The target is the antitoxin HigA1: MATLKELMAKQSPDSQQRIAAKAAEIRQSVALNLLREELQMSQTEMAAAMGVKQPTIAKMEQADNDPRLSTLKRYIAALGGELSINVTLPTGKKVSFNL

The starting minibinder is: SPVIERALRELAALVDKFLVLVQVLLEVRDRGDREGIRETEERIDYTFKEVVELYREVRDRILREVEDPREREASLTAARMLLRGAQKALARVQ

Computed backbone of the complex, before any changes:
Amino acid sequence: MATLKELMAKQSPDSQQRIAAKAAEIRQSVALNLLREELQMSQTEMAAAMGVKQPTIAKMEQADNDPRLSTLKRYIAALGGELSINVTLPTGKKVSFNL
Amino acid sequence: SPVIERALRELAALVDKFLVLVQVLLEVRDRGDREGIRETEERIDYTFKEVVELYREVRDRILREVEDPREREASLTAARMLLRGAQKALARVQ
Repeated sequence: MATLKELMAKQSPDSQQRIAAKAAEIRQSVALNLLREELQMSQTEMAAAMGVKQPTIAKMEQADNDPRLSTLKRYIAALGGELSINVTLPTGKKVSFNL
Repeated sequence: SPVIERALRELAALVDKFLVLVQVLLEVRDRGDREGIRETEERIDYTFKEVVELYREVRDRILREVEDPREREASLTAARMLLRGAQKALARVQ
């Protein structure tokens, strides 16, 4: 059975880059879906809380979306949460700040 | 707890591997690579079983070792979200 490393090695360099980028987008999109669902909010309820239409929420939660930080902040605020950023520098130093 | 944080990072790394596999499957399907499809589907099935098994081990360790109720619930939520992320990704290709 082929390993992930072996399967990736069979892909062209362009495909490898596209795969990595899309996997990262899926990870982000899946996380937003899960946060909303964990708080038991429908996309329609989320849209109402943000003052947008339901298709806007559906688009935000799609794998290929790359929302601006301000949009993500509004999304998290509508869930009743607060968005922060954690940065780990090459020295190992950790910096945290709220948006 | 540093031990639980490491366990959650291990689960997260395995889920990340699984998401890459799902994306490989979409690529090989898009170009009609029948051997690539077969190989990738086999690895996906195996790796998803690994995700479920590791999730259970992490969940059980949290329940056993984390005494603070708020930390315990946060850790269980993190583990559950990781498993559900893999499940949703799997559903996209079934």

Nothing here is measured; the structures and the effects on binding are all computational predictions.

The first mutant changes the binder's Arg31 to Phe and Arg80 to Tyr, and predicted affinity falls. Arg31 hydrogen-bonds to the target's Gln11, and Arg80 forms a salt bridge with its Glu38. Aromatic rings probably replace these polar contacts poorly, though the mutant cannot be placed reliably on the target. The starting design remains our incumbent, the best so far.

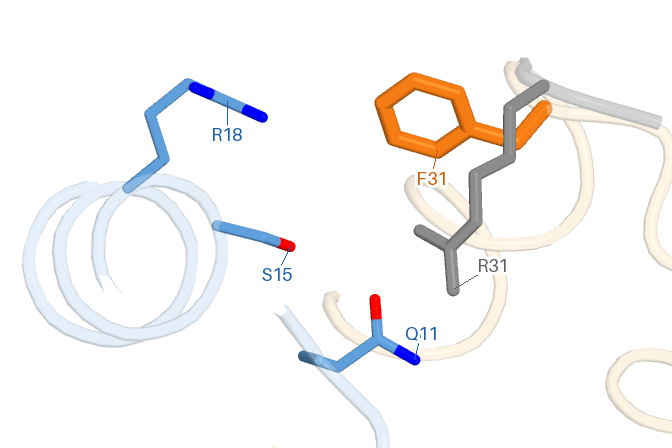
Arg31 to Phe near the target's Gln11, Ser15 and Arg18, with the old side chain gray, the new one orange and target residues blue. Only one of the repeated predictions is pictured each time, with dashes for its possible hydrogen bonds; only those that persist from model to model count as bonds in the text.

Next, Asp30 to Glu with Arg43 to Ala is predicted to be tolerated. Neither acid at binder position 30 makes a lasting contact. Arg43 lies against the target's Met1 and Leu7 and hydrogen-bonds to its Ala2 backbone. Alanine only grazes them, so those contacts seem dispensable here. Without a gain, the incumbent stays.

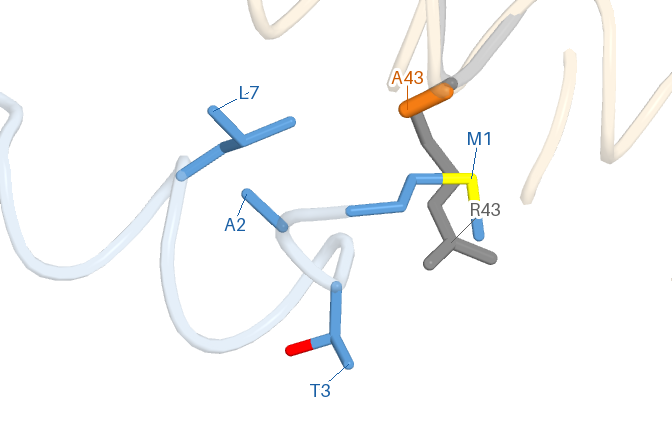
Arg43 to Ala beside the target's Met1, Ala2 and Leu7.

Tyr46 to Phe with Thr77 to Trp leaves predicted affinity about level, and neither is kept. Phenylalanine still covers the target's Met1, suggesting that the hydroxyl is unnecessary. Tryptophan trades contact with the target's Glu38 for its Leu35.

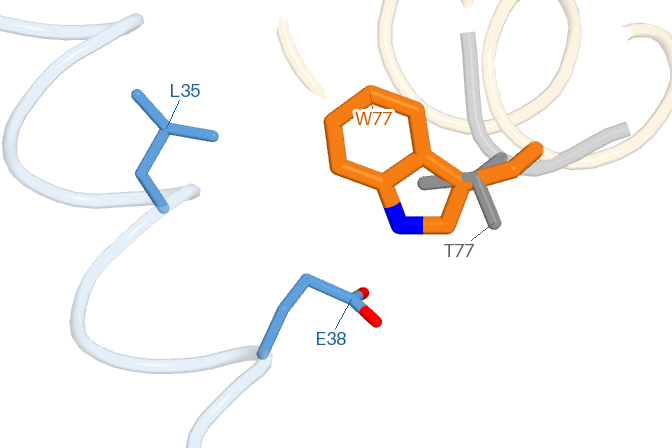
Thr77 to Trp near the target's Leu35 and Glu38.

Arg43 to Lys with Tyr46 to Gly gives a predicted loss. Both original residues touch the target's Met1, and the mutant's placement is uncertain. Since alanine is tolerated at 43, suspicion falls on glycine, which removes the ring and tends to destabilize helices.

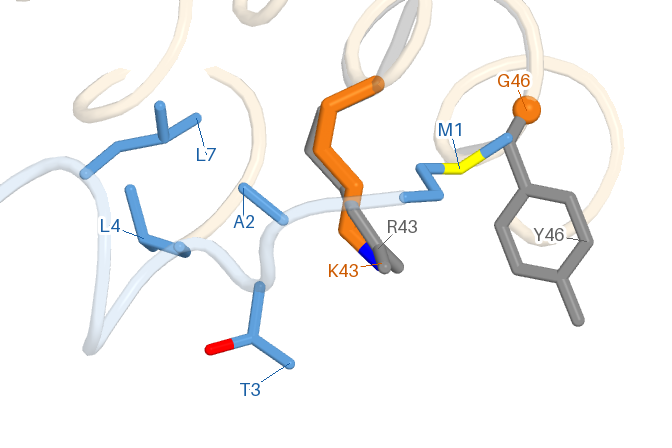
Arg43 to Lys and Tyr46 to Gly around the target's Met1 and Leu7.

With Glu27 to Asp and Tyr46 to His, we expect a weaker binder. Glu27 pairs with the target's Arg18 and rests on its Ile19. A shorter acid may reach them less well, and histidine may be too polar for the target's Met1, but there is no dependable structure to check.

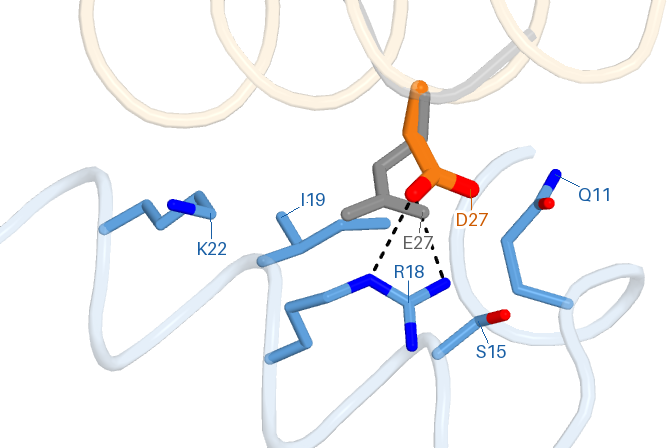
Glu27 to Asp facing the target's Arg18 and Ile19.

Leu21 to Met with Gln23 to His brings a large predicted loss. Leu21 meets the target's Leu4, while Gln23 lies against its Ile19 and Lys22. A rigid ring may fit badly against that target helix, although the new contacts are unresolved and either mutation could be responsible.

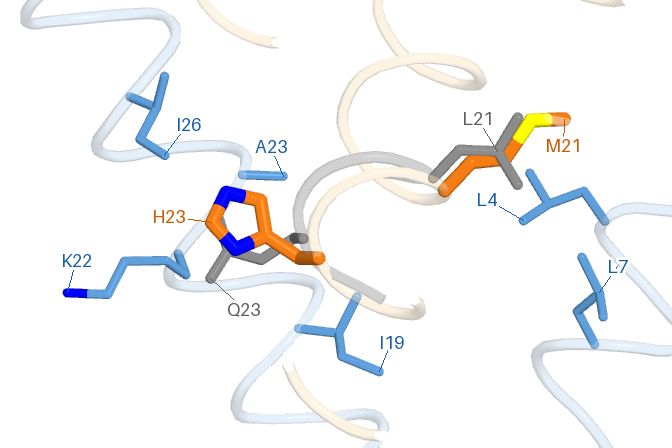
Gln23 to His and Leu21 to Met with the target's Leu4, Ile19 and Lys22.

Glu27 to Gln with Arg84 to Gln scores below the incumbent. Neutral amides cannot preserve the salt bridges from Glu27 to the target's Arg18, or from Arg84 to its Glu37 and Glu38. No clear binding arrangement emerges, plausibly because these charges help orient the binder.

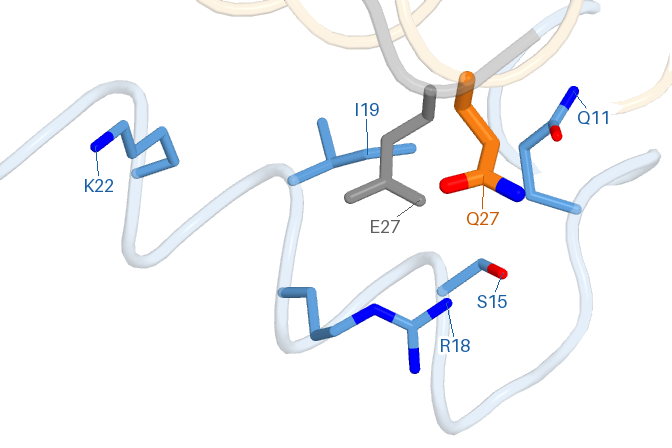
Glu27 to Gln near the target's Arg18, Ile19 and Lys22.

Now take Pro2 to Val, Gln23 to Ala and Arg92 to Ile: a large predicted gain. Position 2 has no stable contact either way. Alanine, on the binder's first helix, keeps the target's Ile19 and Lys22 and adds the target's own Ala23. Isoleucine, on the third helix, settles against the target's Ile26, which arginine only brushed. The binder's Val22, Leu26 and Glu27 also gain contacts, while those with the target's Met8 and Leu35 go.

A small side chain may let the helices approach while isoleucine extends the hydrophobic patch, but we cannot divide the credit. All three mutations enter the new incumbent.

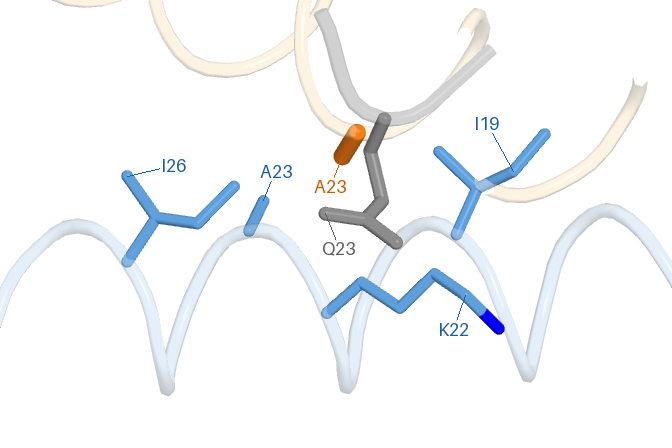
Gln23 to Ala against the target's Ile19, Lys22, Ala23 and Ile26.

Glu10 to Arg with Arg34 to Glu is predicted to be neutral. Neither binder position engages the target consistently, before or after, which probably explains why reversing the charges matters so little. The incumbent stays.

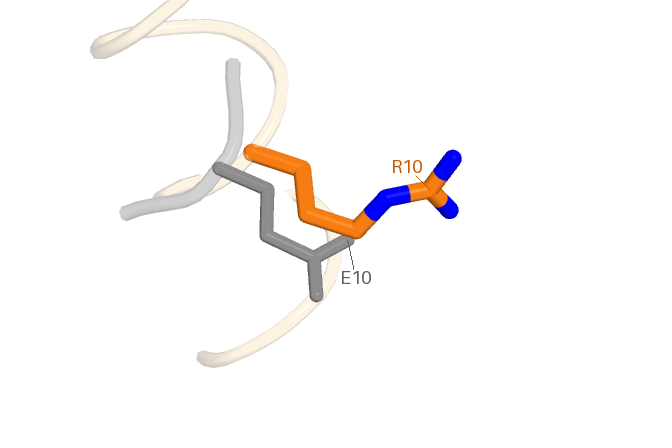
Glu10 to Arg, with no target residue close enough to draw.

Ala23 to Trp with Met81 to Glu makes predicted affinity fall sharply. No reliable complex emerges, but the old contacts suggest two problems. Tryptophan needs far more room than alanine, and glutamate puts a negative charge where methionine lies against the target's Leu34 and acidic Glu38.

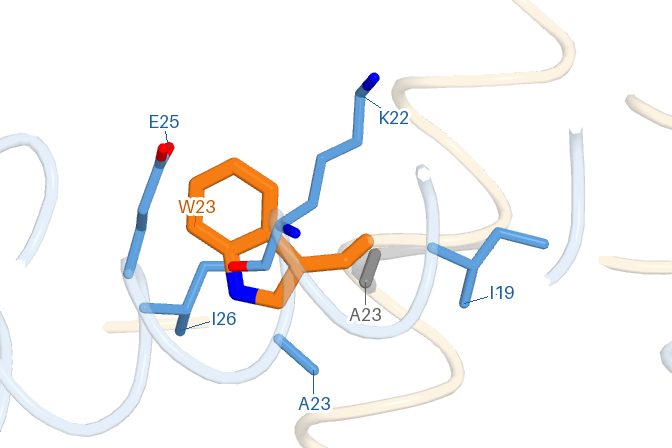
Ala23 to Trp, overlaid on the incumbent's pose, amid the target's Ile19, Lys22, Ala23 and Ile26.

Leu19 to Met with Gly85 to Ala is predicted to be advantageous. Methionine retains the target's Ile26 and Arg27 and extends to its Val30. Alanine, like glycine, only skims the target's Val30 and Leu34, but may steady the binder's third helix. Either could supply the gain, which comes despite losing the bridge from Arg80 to the target's Glu38. Both are carried forward.

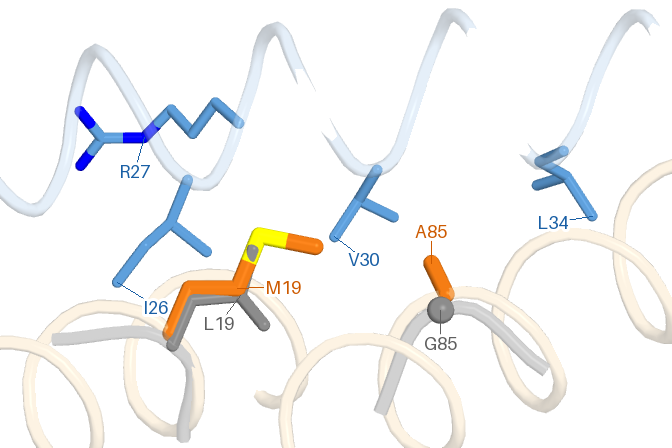
Leu19 to Met and Gly85 to Ala along the target's Ile26, Arg27, Val30 and Leu34.

Leu26 to Phe, Glu27 to Asp and Glu42 to Lys together score below this incumbent. Phenylalanine adds contact with the target's Ile26, but lysine hardly reaches its Met1. Aspartate still pairs with the target's Arg18, yet the target's Lys22 loses its bridges to binder positions 27 and 30, which may outweigh the added packing.

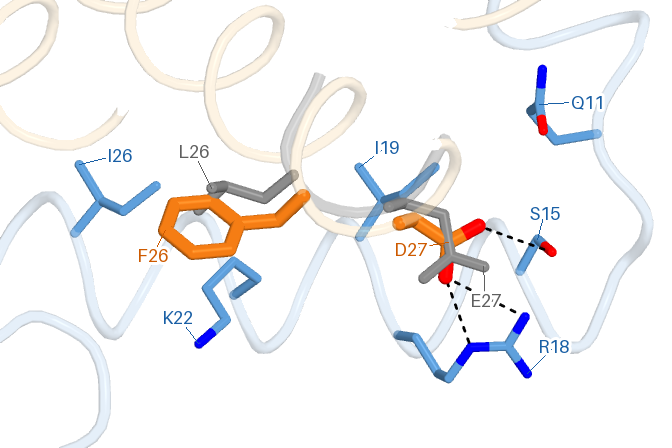
Glu27 to Asp and Leu26 to Phe by the target's Arg18, Lys22 and Ile26.

Met19 to Phe with Ala23 to Leu is predicted to be severely damaging. Both sites face the target helix running from Ile19 to Val30, and the mutant finds no convincing placement. Crowding is a reasonable inference: every residue larger than alanine tried at binder position 23 accompanies a much poorer prediction.

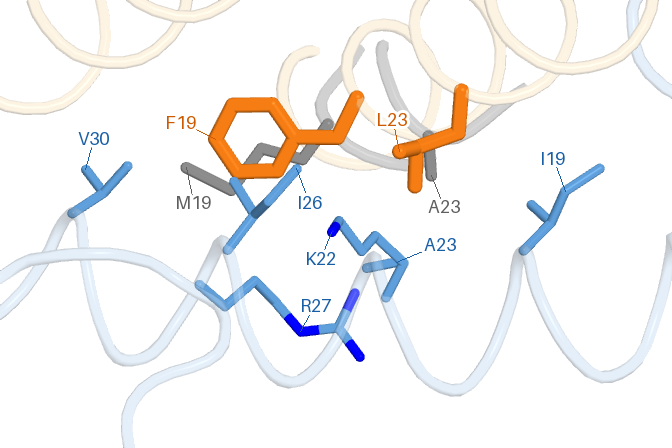
Ala23 to Leu and Met19 to Phe opposite the target's Ile19, Ala23, Ile26 and Val30.

Combining Lys17 to Asp, Glu27 to Ile and Arg43 to Pro produces a predicted loss. Position 17 still touches the target's Leu4. Isoleucine keeps some packing but gives up the hydrogen bond to the target's Ser15 and the bridges to its Arg18 and Lys22. Proline loses arginine's hydrogen bonds to the target backbone and may distort the binder's second helix.

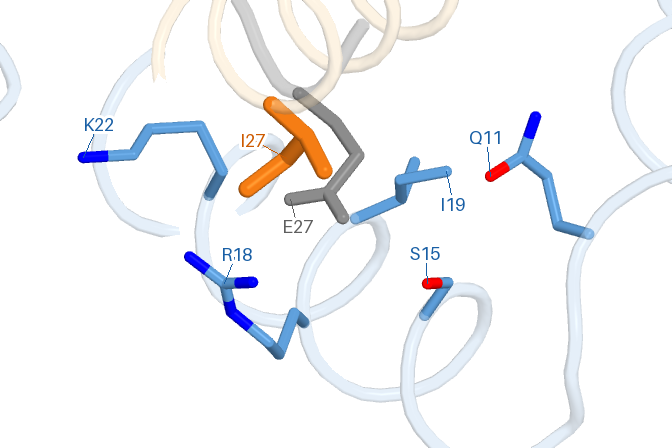
Glu27 to Ile beside the target's Ser15, Arg18 and Lys22.

Predicted affinity falls with Val20 to Gln, Asp30 to Thr and Arg84 to His. Glutamine keeps valine's contact with the target's Leu4, but is a polar partner for a hydrophobic residue. Salt bridges to the target's Lys22 vanish, as does the one from position 84 to its Glu37, so several costs may add up.

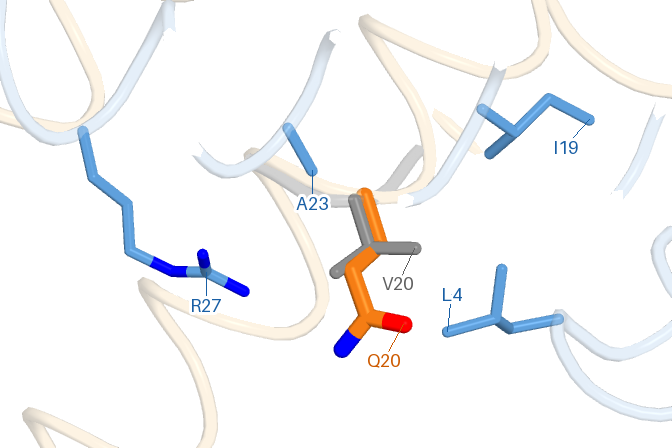
Val20 to Gln among the target's Leu4, Ile19, Ala23 and Arg27.

The mutant carrying Val20 to Ala and Leu26 to Phe is expected to be a weaker binder. Alanine still meets the target's Leu4, with less surface to offer, and phenylalanine again reaches its Ile26. Both Phe26 mutants lose the bridges to the target's Lys22, hinting that the ring disturbs them.

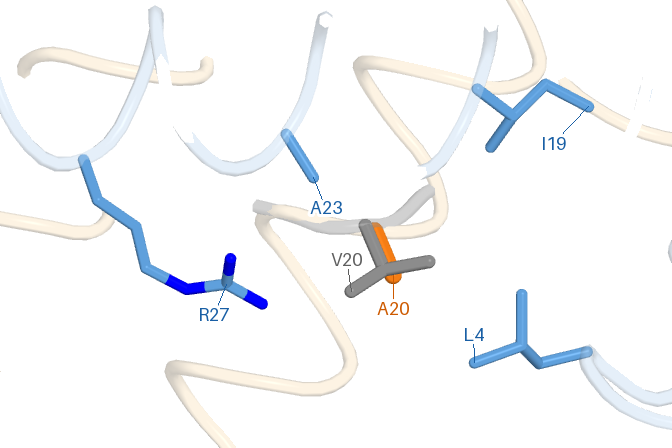
Val20 to Ala near the target's Leu4 and Ile19.

Asp16 to Lys, Arg43 to Glu and Ala85 to Glu are jointly predicted to be damaging. Lysine replaces a salt bridge to the target's Arg27 with a like charge, presumably repelling it. Glu43 loses the hydrogen bonds to the target backbone. Glu85 makes fuller contact with the target's Val30 and Leu34, but sets a charge against hydrophobic surface.

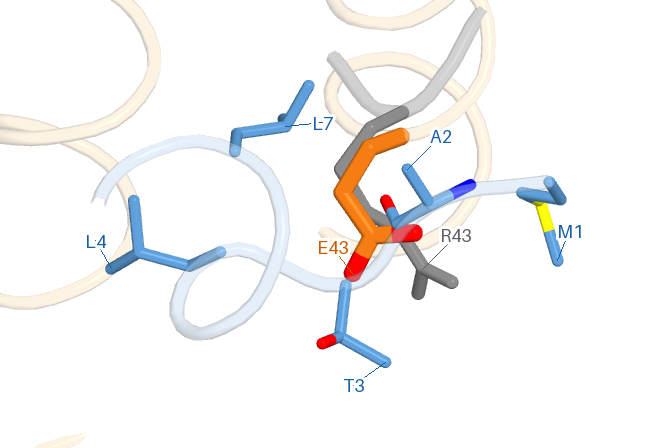
Arg43 to Glu by the target's Met1, Ala2, Thr3 and Leu7.

Lys17 to Phe, Glu39 to Gln and Met81 to Val score below the incumbent. Phenylalanine maintains contact with the target's Leu4. Glutamine reduces the salt bridge with its Lys10 to a hydrogen bond, and the shorter valine scarcely reaches its Leu34 and Glu38. The binder's Arg43 also loses its hydrogen bonds to the target; any of these could contribute.

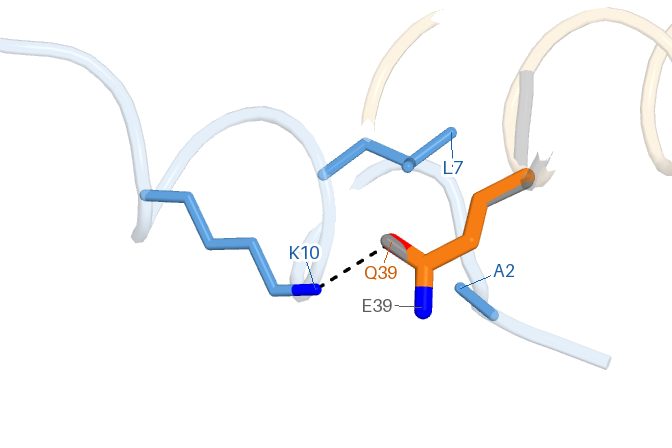
Glu39 to Gln next to the target's Ala2, Leu7 and Lys10.

Lys17 to Glu with Met19 to Leu is predicted to be tolerated, leaving the incumbent in place. Glutamate still touches the target's Leu4, while leucine gives up its Val30. Methionine's extra reach thus seems inessential, and Ala85 may matter more than its light contacts suggest, though the mutation at 17 clouds the comparison.

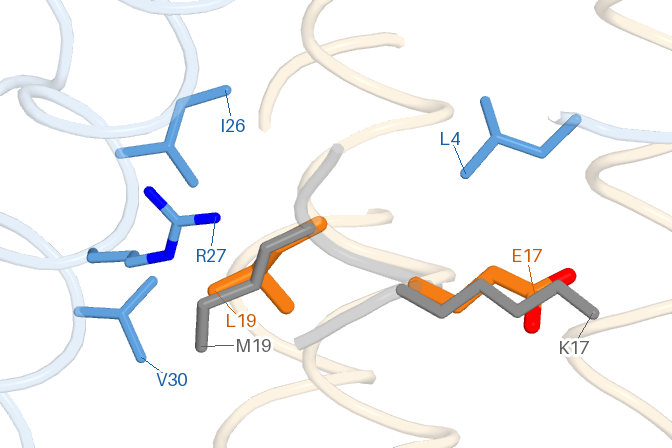
Met19 to Leu and Lys17 to Glu with the target's Leu4, Ile26, Arg27 and Val30.

The best design overall carries Pro2 to Val, Leu19 to Met, Gln23 to Ala, Gly85 to Ala and Arg92 to Ile. It shows a large predicted gain over the start, with a confidently modelled interface.

Its sequence is: SVVIERALRELAALVDKFMVLVAVLLEVRDRGDREGIRETEERIDYTFKEVVELYREVRDRILREVEDPREREASLTAARMLLRAAQKALAIVQ

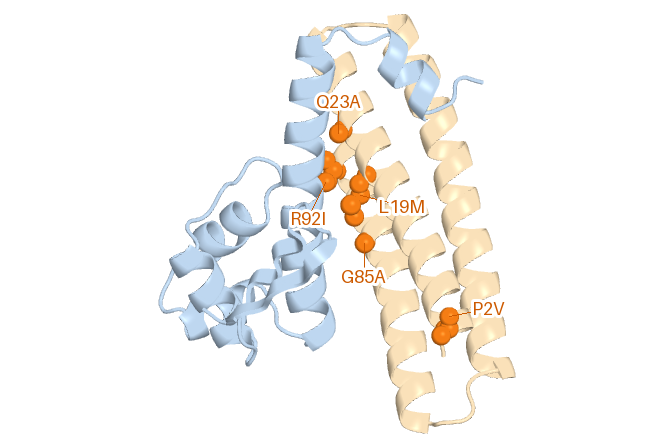
The whole final complex, with the target pale blue, the binder pale orange and the mutated side chains as orange spheres.

So what does HigA1 want? The predictions favor a small residue, alanine, at binder position 23, within a hydrophobic face. That face has methionine or leucine at 19 and isoleucine at 92 against the target's Ile26, Val20 and Leu21 against its Leu4, Met81 against its Leu34, and tyrosine or phenylalanine at 46 against its Met1. Alanine suits binder position 85.

Around this face, they favor complementary charges: binder acids at 16, 27, 30 and 39 for the target's Arg27, Arg18, Lys22 and Lys10, and binder bases at 84 and 88 for its Glu37. Because the mutations come in groups, individual preferences remain inferences, but the predictions argue against bulk at binder position 23, phenylalanine at 26, glycine or proline in the second helix, and shortening, neutralizing or reversing those paired charges.